# A minibinder against the mRNA-decapping enzyme-like protein of flowering plants

A tryptophan on a β-strand was the most distinctive residue of this site on the mRNA-decapping enzyme-like protein from Mesangiospermae. Around it lay aromatic and aliphatic side chains, bordered by loops and acidic residues.

Target sequence: MSQQSGKLMPNLDQQSTKLLNLTVLQRIDPFVEEILITAAHVTFYEFNIDLSQWSRKDVEGSLFVVKRNTQPRFQFIVMNRRNTDNLVENLLGDFEYEVQAPYLLYRNASQEVNGIWFYNARECEDVANLFNSFSCVLMWRYV

Starting design, a helical minibinder of 89 residues: MIEEFKRQIEEFKRIFRALLRLLRAAGGDERERRRIRRLFRALRREIMRWARRVKEYMAALRRAGEPVSSEVSDLLLSYLFLGLYARLQ

Predicted complex (target, then binder):
């Protein structure tokens, strides 16, 4: 057995894990059609503009960028390990973000500004590349 | 080096808050708002220059086989948030 025992059939394990994750996500949101990308472990931060101070947000877990079969077509979902409140963000044309791996910082449509720390910096880059690959204005408009 | 980064982010926060007050005071004066936004863009350029210096310091620690302390990563996050907020104005 390899020193990474889960690597004996890595492609099968990945497909099985993706299907399991999709099933879990669909229980939360039946309109989720597909997981586009996964980041295994992220932690969240928020910023108080009046104090010019960030603080840890009570959101930590796996992040999934998903395609939905209804509007909004694209979201990311964090399956929160800290409490029962998962985080969901709409990836609409008014979603502003900035990448400085291993951080991705964003402002959502509600004008909330959060920072995401990715345990795996490559996953941060992959998520950012996916956001860039969206035809930003055209993709958001075709819903 | 860490103390220099700490002193500098506090100065950037002070300037940022001063610019916010000026922007709020400008009200609907679009010429004044454009002028203040140019100042926010200049502030962001300086913030991000210093954020790169923090990242370079983190890289130097890694090359030396030293851990990057939470204090250093916390500093980087402060620069990144403030830089984003300056951009969004």

All structures and binding effects described here were computed, and none was observed in an experiment. Each mutant was made from the best design so far and compared with it.

## F81Y

Grafting F81Y onto the starting design greatly loosened its predicted grip. On binder helix 3, F81 had nestled among target residues including Y45, F47, W54, L105 and G115. The tyrosine mutant could not be placed reliably on the target, suggesting that this largely nonpolar pocket had no room or partner for a hydroxyl.

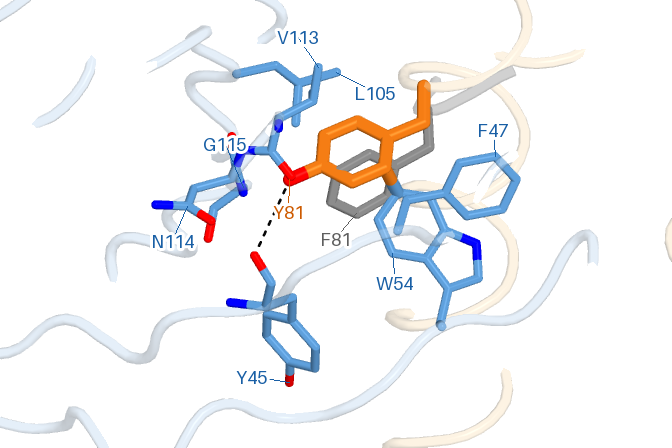
F81Y beside target F47, W54, L105 and G115, with the old side chain gray, the new one orange and target residues blue. Throughout, dashed lines are the polar contacts of just the one model drawn; some don't hold up in repeat predictions, and the text doesn't count them.

## K13N

With K13N, the modelled interaction was essentially undisturbed. On helix 1, the lysine had touched target S52 and hydrogen-bonded to its backbone. The shorter asparagine kept the touch without the bond, which therefore seemed to contribute little. K13 was retained.

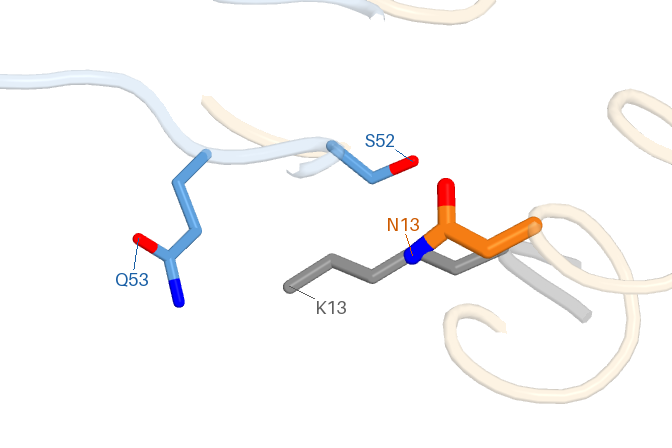
K13N with target S52 and Q53.

## L76F

The affinity predicted for L76F showed no real departure from the best design so far. This helix 3 leucine had rested against target Y103, and phenylalanine reached Q100 as well. The added contact brought no evident benefit, and leucine stayed.

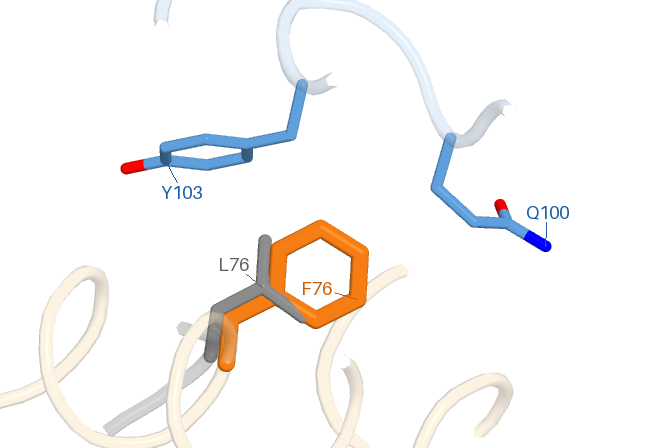
L76F with target Q100 and Y103.

## L20F+D74A

The binder was altered by L20F+D74A, and its computed grip was thereby greatly loosened. On helix 1, L20 had met target I49, while D74 on helix 3 had lain against W54 and formed a backbone hydrogen bond with it. Neither new residue held a stable contact, and binder R17 lost its bond to target S52. The two replacements' shares of the loss could not be separated.

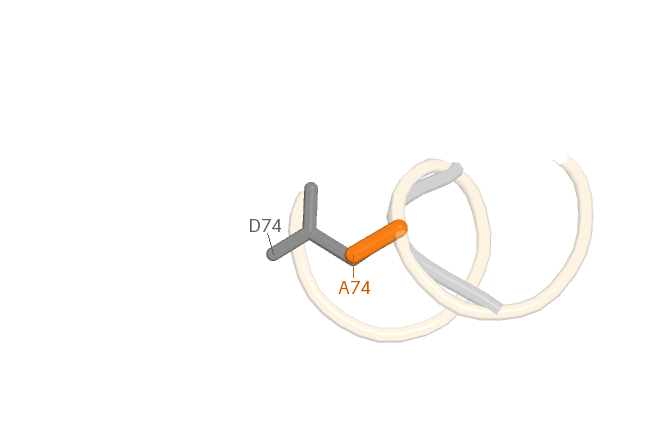
D74A, with the old binder laid onto the new pose and no target residue near enough to draw.

## R87I

By the predictions, R87I was a large loss for binding. Near the end of helix 3, the arginine had formed salt bridges with target E96 and E98 and a hydrogen bond to the Y97 backbone. Isoleucine could supply none of these, and neighbouring binder residues L84 and L88 also lost contacts. A purely hydrocarbon side chain probably suited this acidic edge poorly.

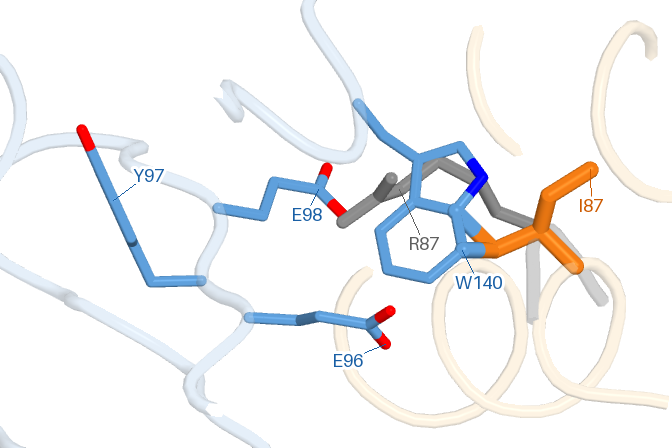
R87I with target E96, Y97, E98 and W140.

## S78D+L80I

Where S78D+L80I was made, predicted affinity slipped. On helix 3, S78 had hydrogen-bonded to target W54, which aspartate only grazed. L80 had spanned target Q100, Y103 and L105, whereas isoleucine kept just Y103. The binder shifted, gaining some nonpolar contacts but losing the links from its R44 and K55 to target E98 and Q100. Either replacement could have been responsible.

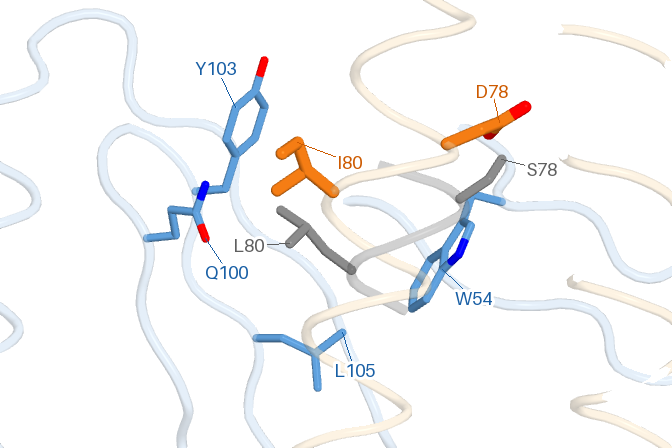
S78D+L80I with target W54, Q100, Y103 and L105.

## S78W+L80N

Introducing S78W+L80N sharply weakened the predicted hold on the target. No dependable bound arrangement emerged, so the new contacts were unknown. Tryptophan may have crowded the place where serine had bonded to target W54, and asparagine may have been too polar for the surface of Y103 and L105.

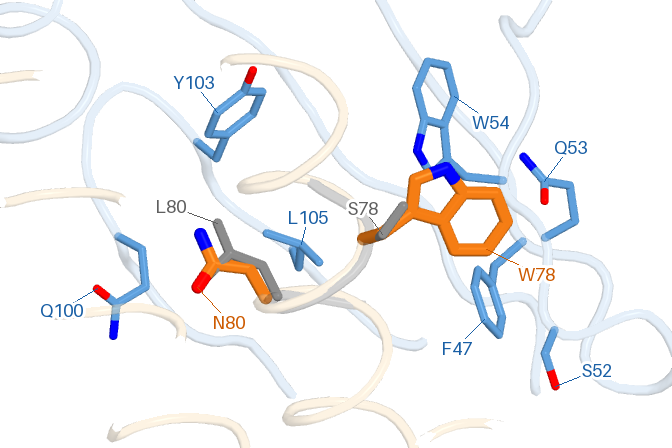
S78W+L80N laid onto the earlier design's pose, with target residues including F47, W54, Y103 and L105.

## L76V

Due to L76V, the modelled interaction was undermined. Valine still touched target Y103, as leucine had. Binder F81 lost contact with target E46, but that had also happened harmlessly with K13N, so the contacts did not explain the decline. One possibility was that β-branched valine suited the helix less well than leucine or phenylalanine.

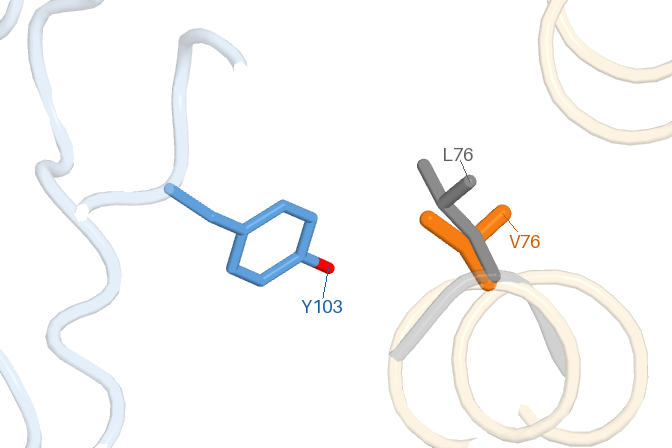
L76V beside target Y103.

## L77Y

For L77Y, computed affinity showed a steep decline from the best design so far. On helix 3, L77 had fitted between the rings of target Y45, W54 and Y103. With tyrosine, the binder's placement became uncertain, probably because a long, rigid phenol could not fit that aromatic enclosure.

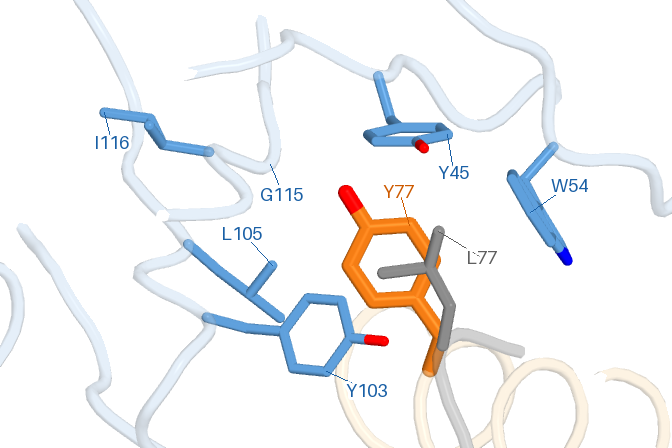
L77Y among target Y45, W54, Y103 and L105.

## L80F

The binder received L80F, which left its predicted grip much looser. Phenylalanine met the same target residues as leucine: Q100, Y103 and L105. Around it, however, binder K55 lost its hydrogen bond to Q100, and binder L76 and L84 lost contacts. The ring may have been accommodated at its neighbours' expense, although the contacts only partly explained so large a drop.

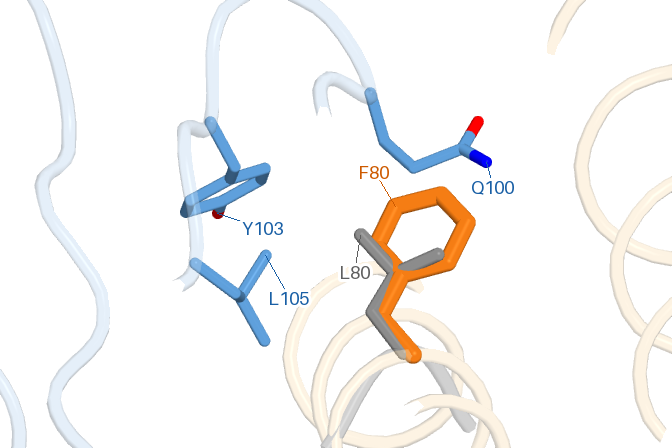
L80F with target Q100, Y103 and L105.

## F81M

As modelled, F81M was a loss for binding. Methionine still reached target F47, L105 and G115, but gave up the rest of the pocket, including Y45 and W54. Binder L80 also parted from L105. A slender, flexible chain apparently could not fill the space as a flat ring had, and the starting design remained the best so far.

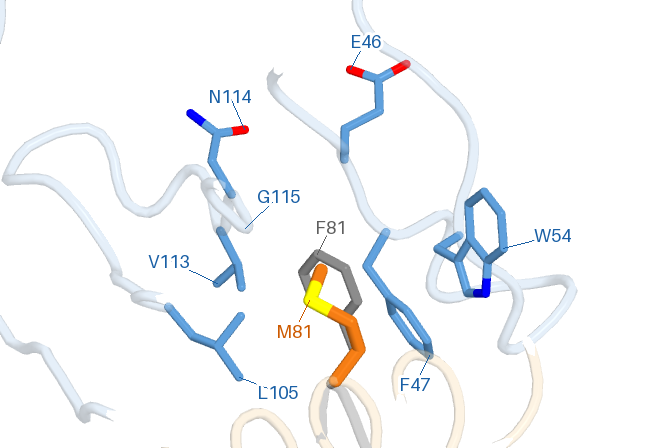
F81M with target F47, W54, L105 and G115.

## L20R+K55R

With L20R+K55R in place, predicted affinity climbed. R20 lay against target I49, as leucine had. On helix 2, K55 had hydrogen-bonded to target Q100, whereas R55 bonded to the backbone of both Q100 and A101. Arginine's broad guanidinium group can bridge neighbouring carbonyls, a plausible source of the gain, though neither replacement was tested alone. Both were carried forward.

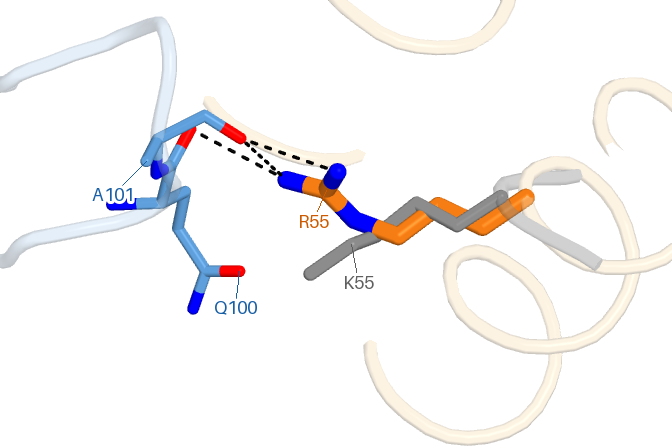
K55R with target Q100 and A101.

## L77I+S78I

Grafting L77I+S78I onto the best design so far greatly loosened its computed grip. I77 kept target W54 and Y103 but lost Y45. I78 touched target F47 and S52 instead of hydrogen-bonding to W54. Despite some new contacts elsewhere, binder R55 lost its bonds to the target backbone. Adjacent β-branched residues may have changed how helix 3 was seated.

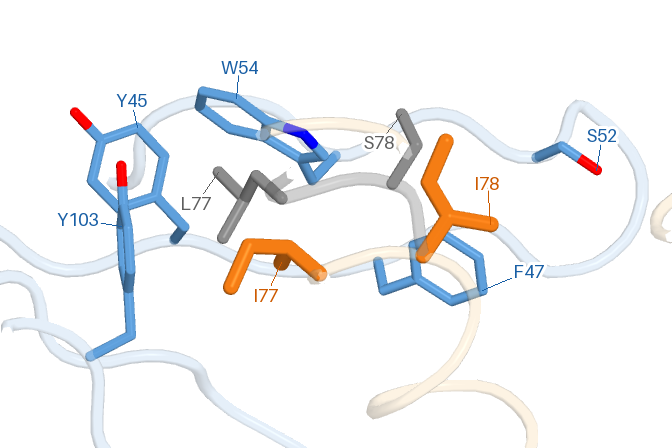
L77I+S78I with target Y45, F47, S52, W54 and Y103.

## L84F

Owing to L84F, the predicted interaction was reinforced. This helix 3 leucine had contacted target L105 and Y106. Phenylalanine kept both and extended to Y97, E98 and V113, suggesting that the ring covered strand surface that leucine had left open. F84 was carried forward.

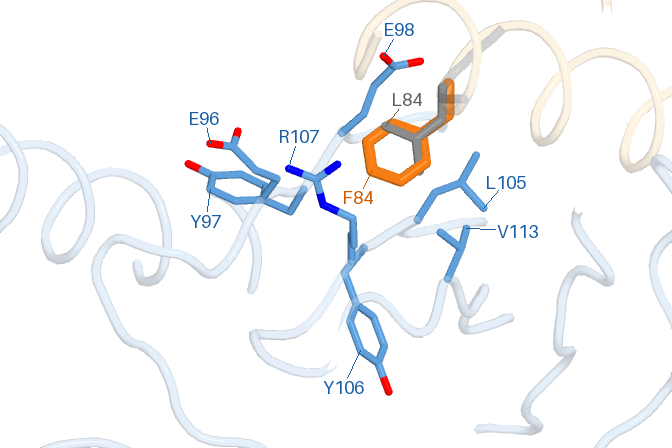
L84F with target Y97, E98, L105, Y106 and V113.

## R17Q+R87T

The affinity computed for R17Q+R87T was an improvement over the best design so far. On helix 1, R17 had by then only skimmed target D50, L51 and S52. Glutamine hydrogen-bonded to S52 and the I49 backbone, while binder R20 gained contact with I49 and a salt bridge to D50.

T87 gave up arginine's bonds to target Y97 and E98 and scarcely reached the latter. Gains on helix 1 may have outweighed that loss. The contrast with R87I might also have reflected threonine's smaller, polar side chain or the presence of F84. Both replacements were kept, with their separate effects unresolved.

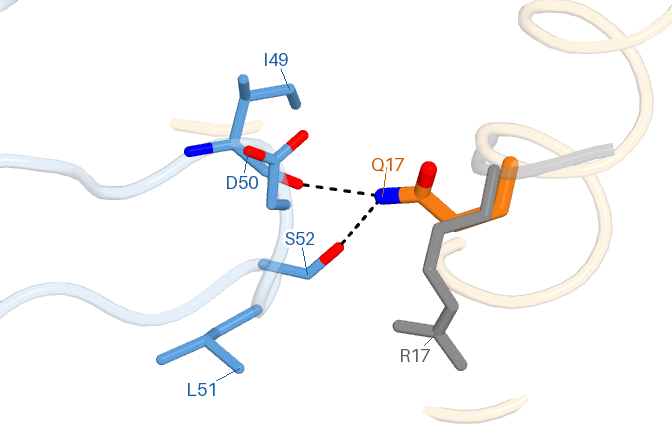
R17Q with target I49, D50, L51 and S52.

## M48I+L80M

The binder was changed by M48I+L80M, and its modelled grip slackened. On helix 2, M48 had only brushed target E98 and Q100, and isoleucine made no lasting contact. M80 kept leucine's contacts with Q100 and Y103, but binder R55 lost its bonds to the Q100 and A101 backbone. That indirect loss was a possible cause, and neither replacement was kept.

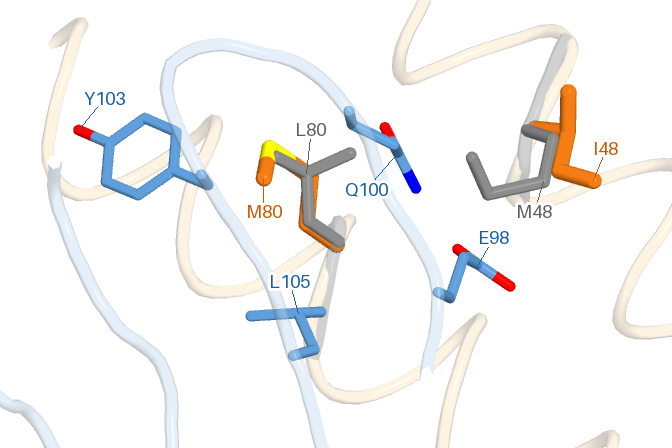
M48I+L80M with target E98, Q100, Y103 and L105.

## F81I+L88Y

In the predictions, F81I+L88Y was a heavy loss for binding. Of the target pocket that F81 had filled, isoleucine reached only F47 and V113, and binder D74 lost its backbone bond with W54. At the end of helix 3, Y88 preserved leucine's contacts with target E96 and R107. The earlier single replacements made position 81 the likelier cause, without clearing L88Y.

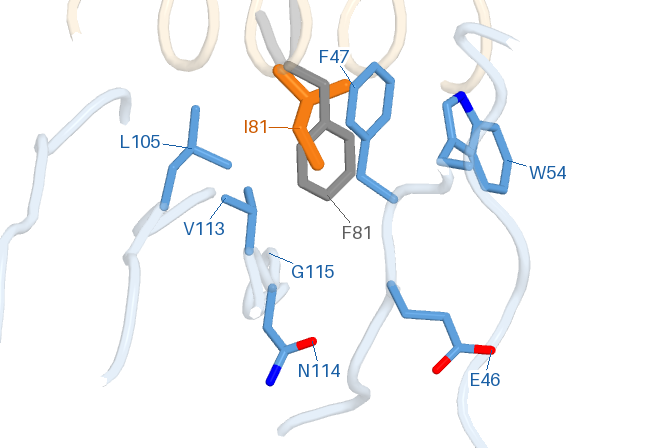
F81I with target F47, W54, L105 and V113.

## L88G

Where L88G was made, expected affinity fell. Leucine had lain along target E96 and R107, whose side chains offer nonpolar stems beneath their charges. Glycine hardly touched R107, and a new contact between that residue and binder F84 did not compensate. Lost packing and a more flexible helix end were both plausible causes, and L88 stayed.

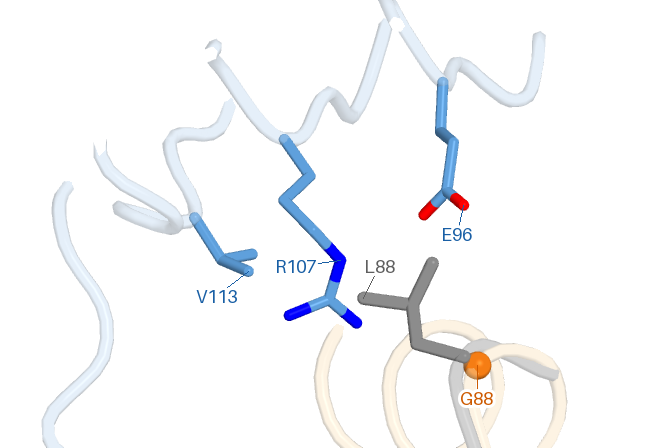
L88G with target E96, R107 and V113.

## The final design and what the target wanted

The best design overall carried R17Q+L20R+K55R+L84F+R87T. It was predicted to bind far better than the start, with a confidently modelled interface.

Final sequence: MIEEFKRQIEEFKRIFQALRRLLRAAGGDERERRRIRRLFRALRREIMRWARRVREYMAALRRAGEPVSSEVSDLLLSYLFLGFYATLQ

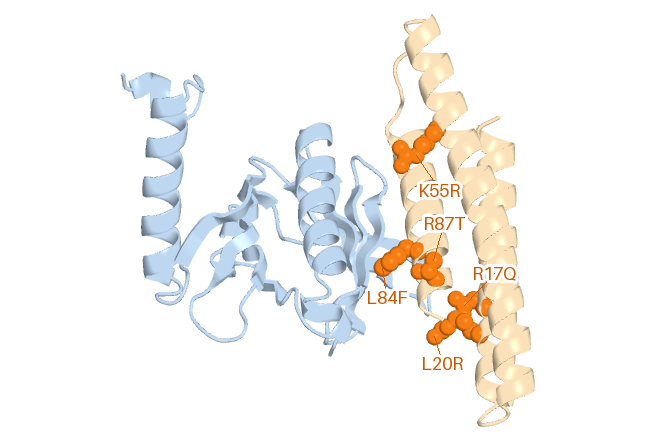
The final complex, with the target pale blue, the binder pale orange and side chains that differ from the start as orange spheres.

The predictions favored a closely fitted nonpolar face on binder helix 3. At its centre were F81, in the pocket lined by target F47, W54 and L105, and L77, among Y45, W54 and Y103. Leucine was preferred at binder positions 80 and 88 and phenylalanine at 84, while 76 accepted either. D74 and S78 supplied hydrogen bonds to target W54, although neither was replaced alone.

Around that core, the predictions favored polar side chains able to reach the target's loops: binder Q17 and R20 near I49, D50 and S52, and binder R55 at the Q100 and A101 backbone. Support for these came from paired replacements, as did the tolerance of threonine at 87.

The choices to avoid, as modelled, were tyrosine at 77 or 81, non-aromatic substitutes for F81, phenylalanine at 80, valine at 76, isoleucine at 87 and glycine at 88. Added bulk helped at 84, where the target apparently had surface to spare, but the centre of the site favored an exact match of shape.